A minibinder for an exonuclease domain-containing protein from Rhodospirillales

The surface our binder covers is mostly helical, with a nonpolar patch bordered by charged and polar side chains. It belongs to an exonuclease domain-containing protein from Rhodospirillales, possibly shown here as a single domain.

Target sequence: MIQDAPDLSQYVSLDCEASGLEPPARTYPVSVGLCFPDLTTRHWLIRPAEAWLDWPWDPAAETIHGISRELLQSKGLPVEQVAVELADVVAGRTCVSDSDRDIGWIRTLYRAAGQDGAPFPHQEWHNVLEATAKARVSSAIAGLALIDDAVHGARRRFPPTHRADEDARTVMATLRLIAGLDP

Starting binder: MSRIEIIRKYLERNLANGSLTRDDAIEFLRLFAEKIRTSPGGNSPEAQEEYREILRLIEEYQR

Structure prediction before any mutation:
Amino acid sequence: MIQDAPDLSQYVSLDCEASGLEPPARTYPVSVGLCFPDLTTRHWLIRPAEAWLDWPWDPAAETIHGISRELLQSKGLPVEQVAVELADVVAGRTCVSDSDRDIGWIRTLYRAAGQDGAPFPHQEWHNVLEATAKARVSSAIAGLALIDDAVHGARRRFPPTHRADEDARTVMATLRLIAGLDP
Amino acid sequence: MSRIEIIRKYLERNLANGSLTRDDAIEFLRLFAEKIRTSPGGNSPEAQEEYREILRLIEEYQR
Repeated sequence: MIQDAPDLSQYVSLDCEASGLEPPARTYPVSVGLCFPDLTTRHWLIRPAEAWLDWPWDPAAETIHGISRELLQSKGLPVEQVAVELADVVAGRTCVSDSDRDIGWIRTLYRAAGQDGAPFPHQEWHNVLEATAKARVSSAIAGLALIDDAVHGARRRFPPTHRADEDARTVMATLRLIAGLDP
Repeated sequence: MSRIEIIRKYLERNLANGSLTRDDAIEFLRLFAEKIRTSPGGNSPEAQEEYREILRLIEEYQR
């Protein structure tokens, strides 16, 4: 039996673009994007913190996301401003990302801004996908089919583009499809 | 994250909490492998690697 759609209002999806992938302890976020349950988005470019300036910059990552260090210096916001604005916009919701790398990059942002971590919950999406599916369908197999169809459908509707707000939208669109919301 | 990793983590959780049996998981994985194999682009290197990963997971659950 299909049950009432879960309330997604507690969630906002979050994606980052980064300086590179390796080594993980010396990578930093260069942009952060959010997508709300109504599919509206927010986006920040991040001026690299002083502490990050001697960390590696991966040209392959730059080729993928299209964000140069020059652009970050000229148009990026200071880490302190991004940290405050991000927390204000998240407004106590749980951030959901399709990778725990995004959780690490947000922690790196907040540490650069003088805090121990983000002032909001942030989790990788597996538990949220499962909870959303199980609110809709009673069998575990039906839930898995629903999740797989939604991942595929969201990527077809909103292909990832390597822009953080648009990729966050693909994540939120997946949750929406599982919850039975669809354009 | 890949479709296989999403599927694997879901199956692990639901096997651990008793919501699925191993037989249910194996049956789903066989159907999923066939879906990959018959889909447009199923002969691509990426789809073939997904297919092989599903077969390895089936083998793991049969032990």

The binder's first helix lies along the target's His126, Glu130, Ala140, Leu144 and Val151, while its second reaches Ile141, Asp148 and Asp149. The binder has 63 residues, so any higher number belongs to the target. Every structure and binding effect here is computed, not measured. Each mutant is compared with the parent, the best design so far.

1. Would the p.Glu5Asp, p.Lys9Arg mutant be predicted to bind more weakly than the parent, or more strongly? Probably neither, so the parent stays. Both swaps are in the first helix and conserve charge. Asp5 only grazes His126, as glutamate did. Arg9 keeps lysine's contact with His126, adds a hydrogen bond to it and forms a salt bridge with Glu124, all without evident benefit.

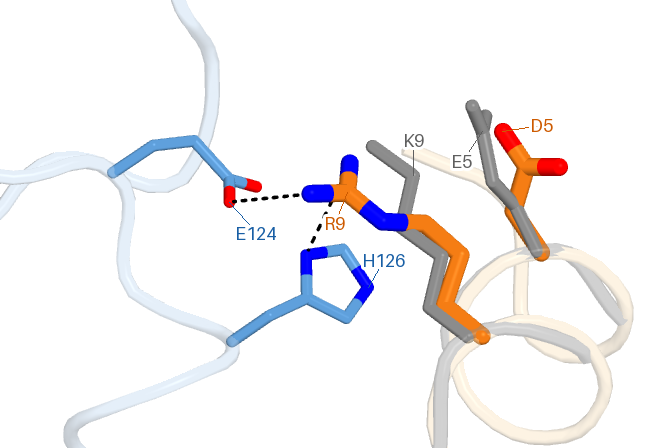
The p.Lys9Arg and p.Glu5Asp swaps near target Glu124 and His126, with old side chains gray, new ones orange and target residues blue. Throughout, dashed lines are the polar contacts of just the one model drawn; only those that persist from model to model count as bonds in the text.

2. What do you predict p.Ser19Arg with p.Phe28Tyr does to target engagement? Probably little, and the parent stands. In the binder's loop, Ser19 hardly reached the target. Arg19 pairs with Glu130 and hydrogen-bonds to the Ser138 backbone, but sits near the like-charged Lys134, which loses its bond to binder Asn14. Gains and losses may cancel. In the second helix, Tyr28 covers Ile141 and Leu144 as phenylalanine did.

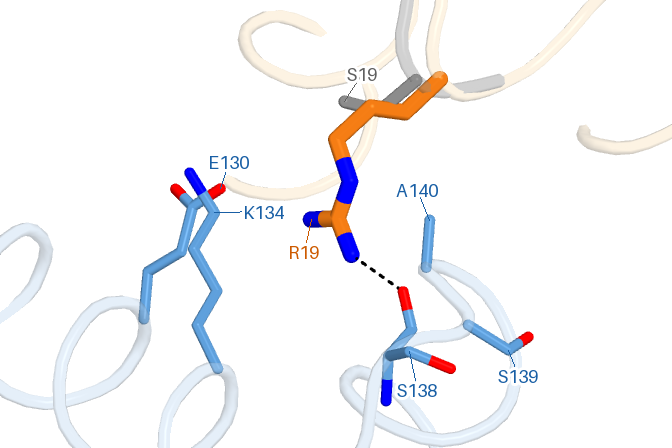
The p.Ser19Arg swap beside target Glu130, Lys134, Ser138 and Ala140.

3. Your verdict on p.Arg3Gln, p.Ile6Gln and p.Lys9Gln together: tighter, looser or the same? Much looser, by prediction, with no reliable placement on the target, so we keep the parent. These first-helix positions supplied a salt bridge to Asp148, nonpolar contact with Val151 and contact with His126, respectively. Neutral, polar glutamine plausibly replaces neither charge nor hydrophobic surface, but we cannot tell which swap matters most.

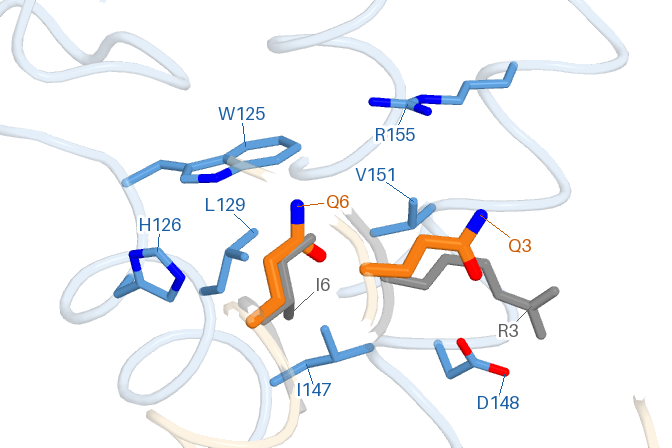
The p.Arg3Gln and p.Ile6Gln swaps, overlaid on the earlier design's pose, near target Trp125, Asp148 and Val151.

4. Do p.Arg13Lys, p.Leu20Ile and p.Phe28Trp give better predicted affinity than the parent has? Yes, and all three carry forward. Lys13, in the first helix, keeps the Glu130 salt bridge but drops arginine's hydrogen bond to Asn127. Ile20 still rests against Ala140 and Ile141, Trp28 against Ile141 and Leu144, and binder Asp24 now meets Ile141. The larger ring may cover the nonpolar patch better, though no swap is tested alone.

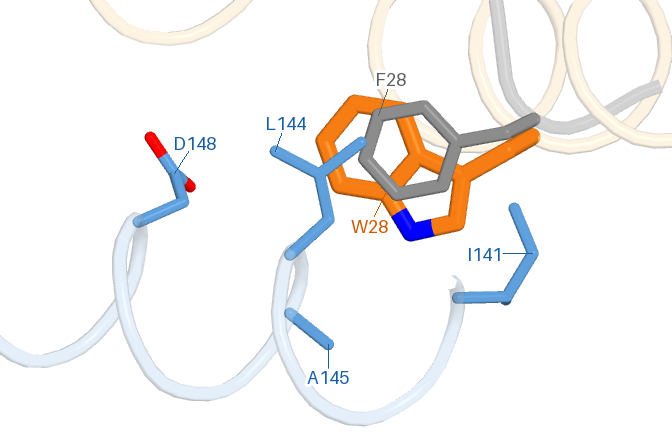
The p.Phe28Trp swap among target Ile141, Leu144, Ala145 and Asp148.

5. How do p.Ile6Val and p.Tyr10Phe affect recognition of the target? Predicted recognition suffers badly, and the mutant is dropped. Ile6 nestled against Trp125 and Val151, which the shorter valine only brushes. Tyr10, in the same helix, lay across Glu130, Ala140, Gly143, Leu144 and Ile147 and hydrogen-bonded to the Ala140 backbone. Phenylalanine has no hydroxyl for that bond, and its contacts shift toward His126 and Leu129. Either loss could be responsible.

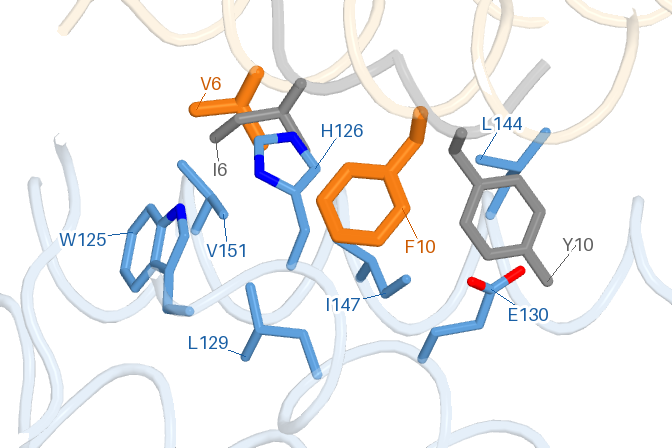
The p.Tyr10Phe and p.Ile6Val swaps near target Trp125, Leu129, Leu144, Ile147 and Val151.

6. Does the p.Ser2Phe, p.Leu11Tyr, p.Lys13Arg mutant lose predicted affinity? Yes, a great deal; the model cannot settle on a complex, and the parent remains. Ser2, near the binder's amino terminus, scarcely touched Arg155, while Leu11 in the first helix leaned on Leu144. Arginine at 13 already paired with Glu130 in the starting design, so suspicion falls on the bulky new rings, perhaps Tyr11 crowding Leu144.

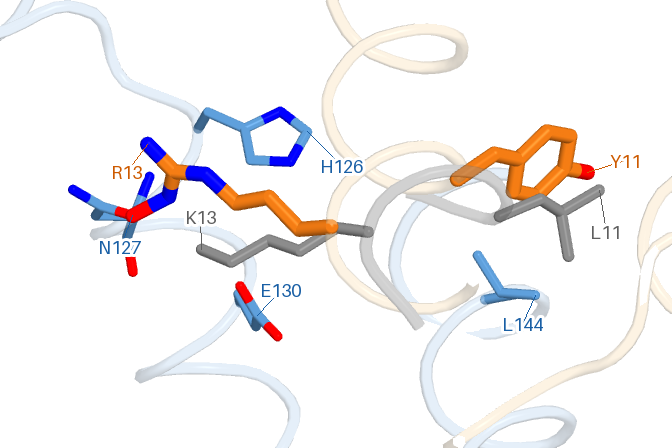
The p.Lys13Arg and p.Leu11Tyr swaps near target Asn127, Glu130 and Leu144.

7. Should we expect weaker or stronger binding from p.Ile7Val with p.Tyr10Phe? Far weaker, most likely, so neither is kept. Val7, in the first helix, preserves isoleucine's contact with Leu144. Phe10 retains most of tyrosine's neighbours but loses Gly143 and the bond to the Ala140 backbone. Binder Asn14, Ile20 and Asp24 lose contacts too, suggesting that the hydroxyl helps seat this whole region.

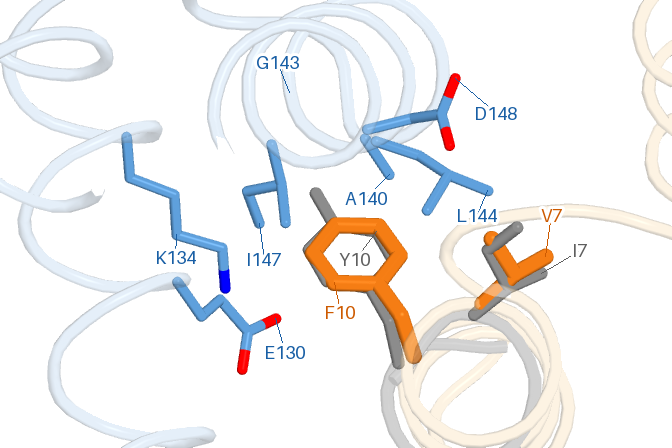
The p.Tyr10Phe and p.Ile7Val swaps near target Ala140, Gly143, Leu144 and Ile147.

8. What follows for engagement if p.Ile7Val is paired with p.Lys13His? Probably stronger engagement, and this becomes the parent. Val7 still meets Leu144, while His13 stays against Glu130 with a hydrogen bond in place of the salt bridge. These contacts do not explain the gain. They do show that Val7 can be accommodated, which points to Phe10 as the previous mutant's problem.

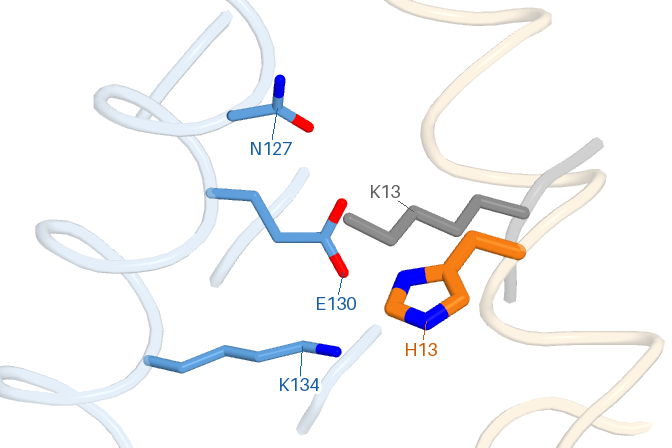
The p.Lys13His swap beside target Asn127, Glu130 and Lys134.

9. Tighter, looser or the same with p.Asn14His and p.Leu15Val? About the same, as modelled, so the parent holds. Asn14, in the first helix, hydrogen-bonded to Glu130 and Lys134 and touched Ala140. Histidine gives up the Lys134 bond but keeps the rest, perhaps because it too is polar. Position 15 has no lasting target contact with either side chain.

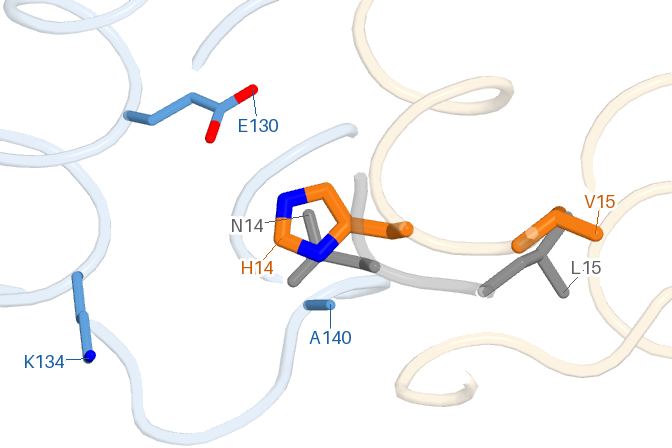
The p.Asn14His and p.Leu15Val swaps, with target Glu130, Lys134 and Ala140.

10. Is computed affinity better with p.Lys9Arg, p.Asn14Ala and p.Lys35Arg? No, it is far poorer, with no dependable binding arrangement, and the swaps are discarded. Arg9 was tolerated earlier. Alanine cannot make Asn14's side-chain hydrogen bonds, and arginine might disturb the salt bridges that Lys35, in the second helix, made with Asp148 and Asp149. This mutant cannot separate those possibilities.

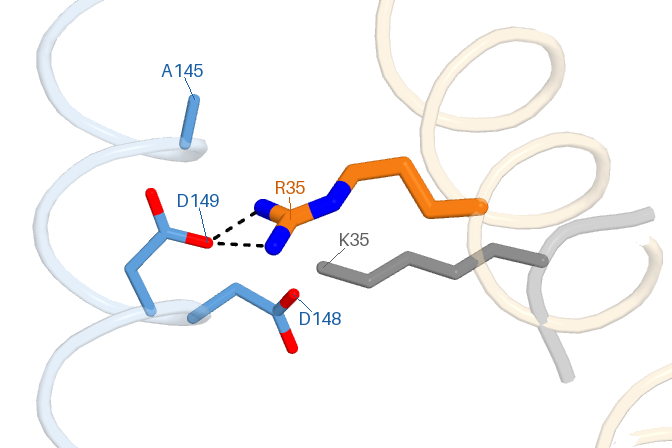
The p.Lys35Arg swap near target Ala145, Asp148 and Asp149.

11. What becomes of recognition with p.Met1Phe and p.Lys35Arg? It looks essentially the same in the prediction, and the parent stays. Met1 touched His126 and made a backbone hydrogen bond with Asp98; Phe1 lies against Asp98 and Trp125 instead. Binder Lys9 gains a salt bridge to Glu124, while Arg35 loses steady contact altogether. Position 35's salt bridges thus seem dispensable, making Ala14 the likelier cause of the preceding loss.

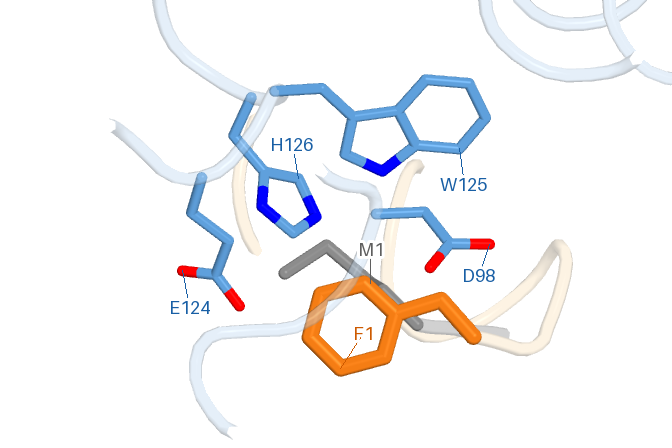
The p.Met1Phe swap near target Asp98, Glu124, Trp125 and His126.

12. Is predicted affinity lost with p.Ile6Lys, p.Tyr10Phe and p.His13Gln? Yes, heavily; no trustworthy complex emerges, and the parent is retained. Lysine puts a charge where Ile6 met the nonpolar Trp125, Leu129 and Val151. Phe10 again lacks the hydroxyl, and Gln13 replaces a histidine bonded to Glu130. The first two are plausible liabilities, but their shares are unknown.

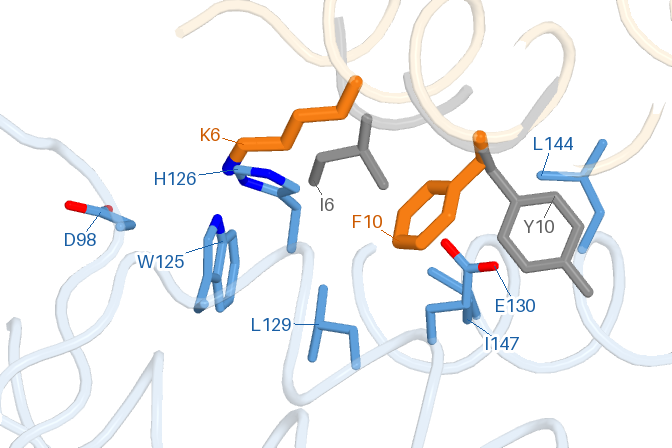
The p.Tyr10Phe and p.Ile6Lys swaps, overlaid on the earlier design's pose, near target Trp125, Leu129, Leu144 and Ile147.

13. Would p.His13Lys with p.Phe32Ser be expected to bind more weakly or more strongly? More strongly, most likely, and both carry forward. Lys13 restores the Glu130 salt bridge and hydrogen-bonds to Asn127. In the second helix, Phe32 pressed against Asp148, a poor partner for a nonpolar ring. Ser32 makes no steady contact, and binder Arg3 now lies against Asp148, Val151 and His152. Removing the ring may make room for it, though the swaps share the credit.

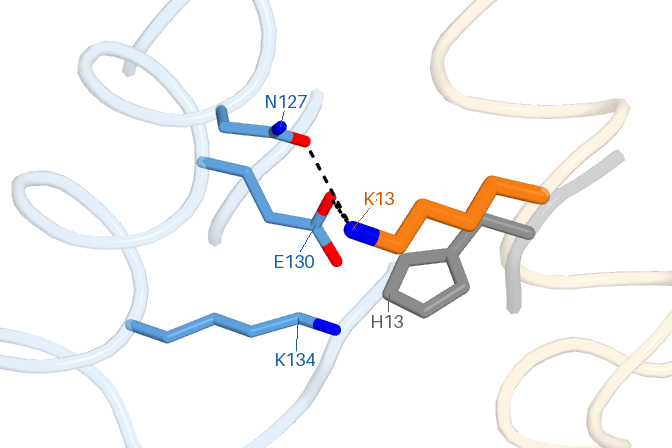
The p.His13Lys swap beside target Asn127, Glu130 and Lys134.

14. What do you predict for engagement after p.Leu31Ala, p.Gly41Glu and p.Arg63Gln? Probably no change, and none is kept. They sit in the second helix, a loop and the binder's tail, all without sustained target contact before or after. Binder Ile6 loses touch with Val151 at no evident cost.

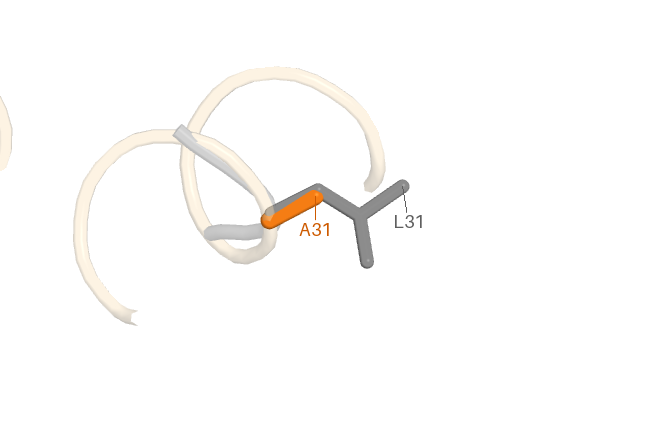
The p.Leu31Ala swap, with no target residue close enough to draw.

15. And your verdict on p.Lys9Arg, p.Leu31Ala and p.Glu46Thr? Predicted binding is about the same, so the parent stands. Arg9 again adds a Glu124 salt bridge and a His126 hydrogen bond, perhaps too exposed to water to pay off. Position 31 and, in the third helix, position 46 remain out of steady contact.

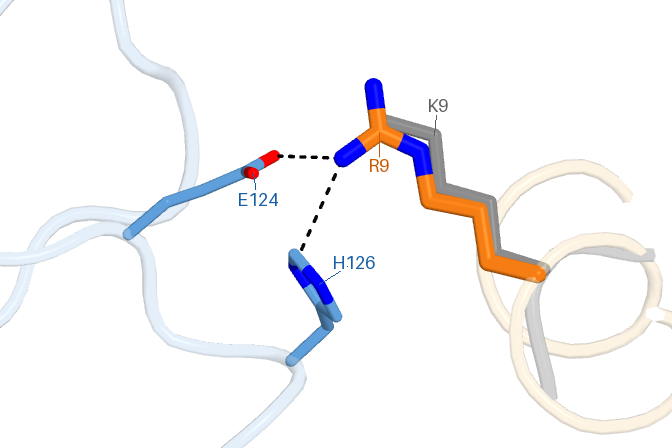
The p.Lys9Arg swap beside target Glu124 and His126.

The best design overall is mutant 13, predicted to bind far better than the start. It carries p.Ile7Val, p.Arg13Lys, p.Leu20Ile, p.Phe28Trp and p.Phe32Ser.

Final binder: MSRIEIVRKYLEKNLANGSITRDDAIEWLRLSAEKIRTSPGGNSPEAQEEYREILRLIEEYQR

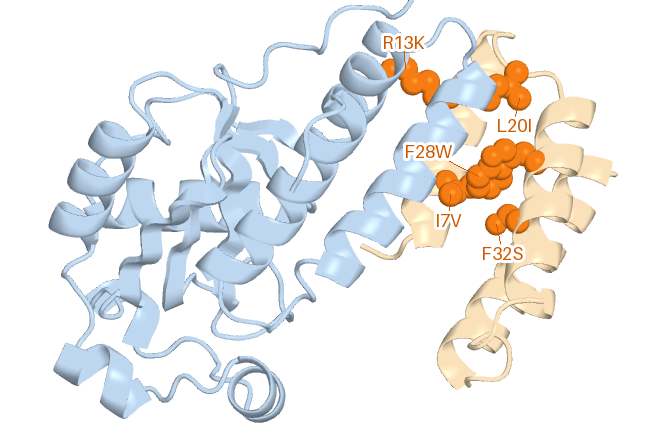
The final complex, with the target pale blue, the binder pale orange and side chains that differ from the start as orange spheres.

So what does this target want? The predictions favor tyrosine at binder position 10, its ring against Leu144 and Ile147 and its hydroxyl reaching the Ala140 backbone. Around it they favor nonpolar side chains: Ile6 toward Trp125 and Val151, Val7 and Leu11 on Leu144, and Ile20 and Trp28 over Ile141. At the edges they favor Arg3 facing Asp148, with a small residue at 32, and partners for Glu130, namely lysine or histidine at 13 and a hydrogen-bonding side chain at 14.

They argue most consistently against phenylalanine at 10, since every mutant carrying it fares far worse, although it always has company. Smaller or polar residues at 6, alanine at 14 and bulky rings at 2 and 11 are also suspect, on evidence from combined swaps. Extra salt bridges from positions 9 and 19, and swaps away from the interface, bring no predicted gain.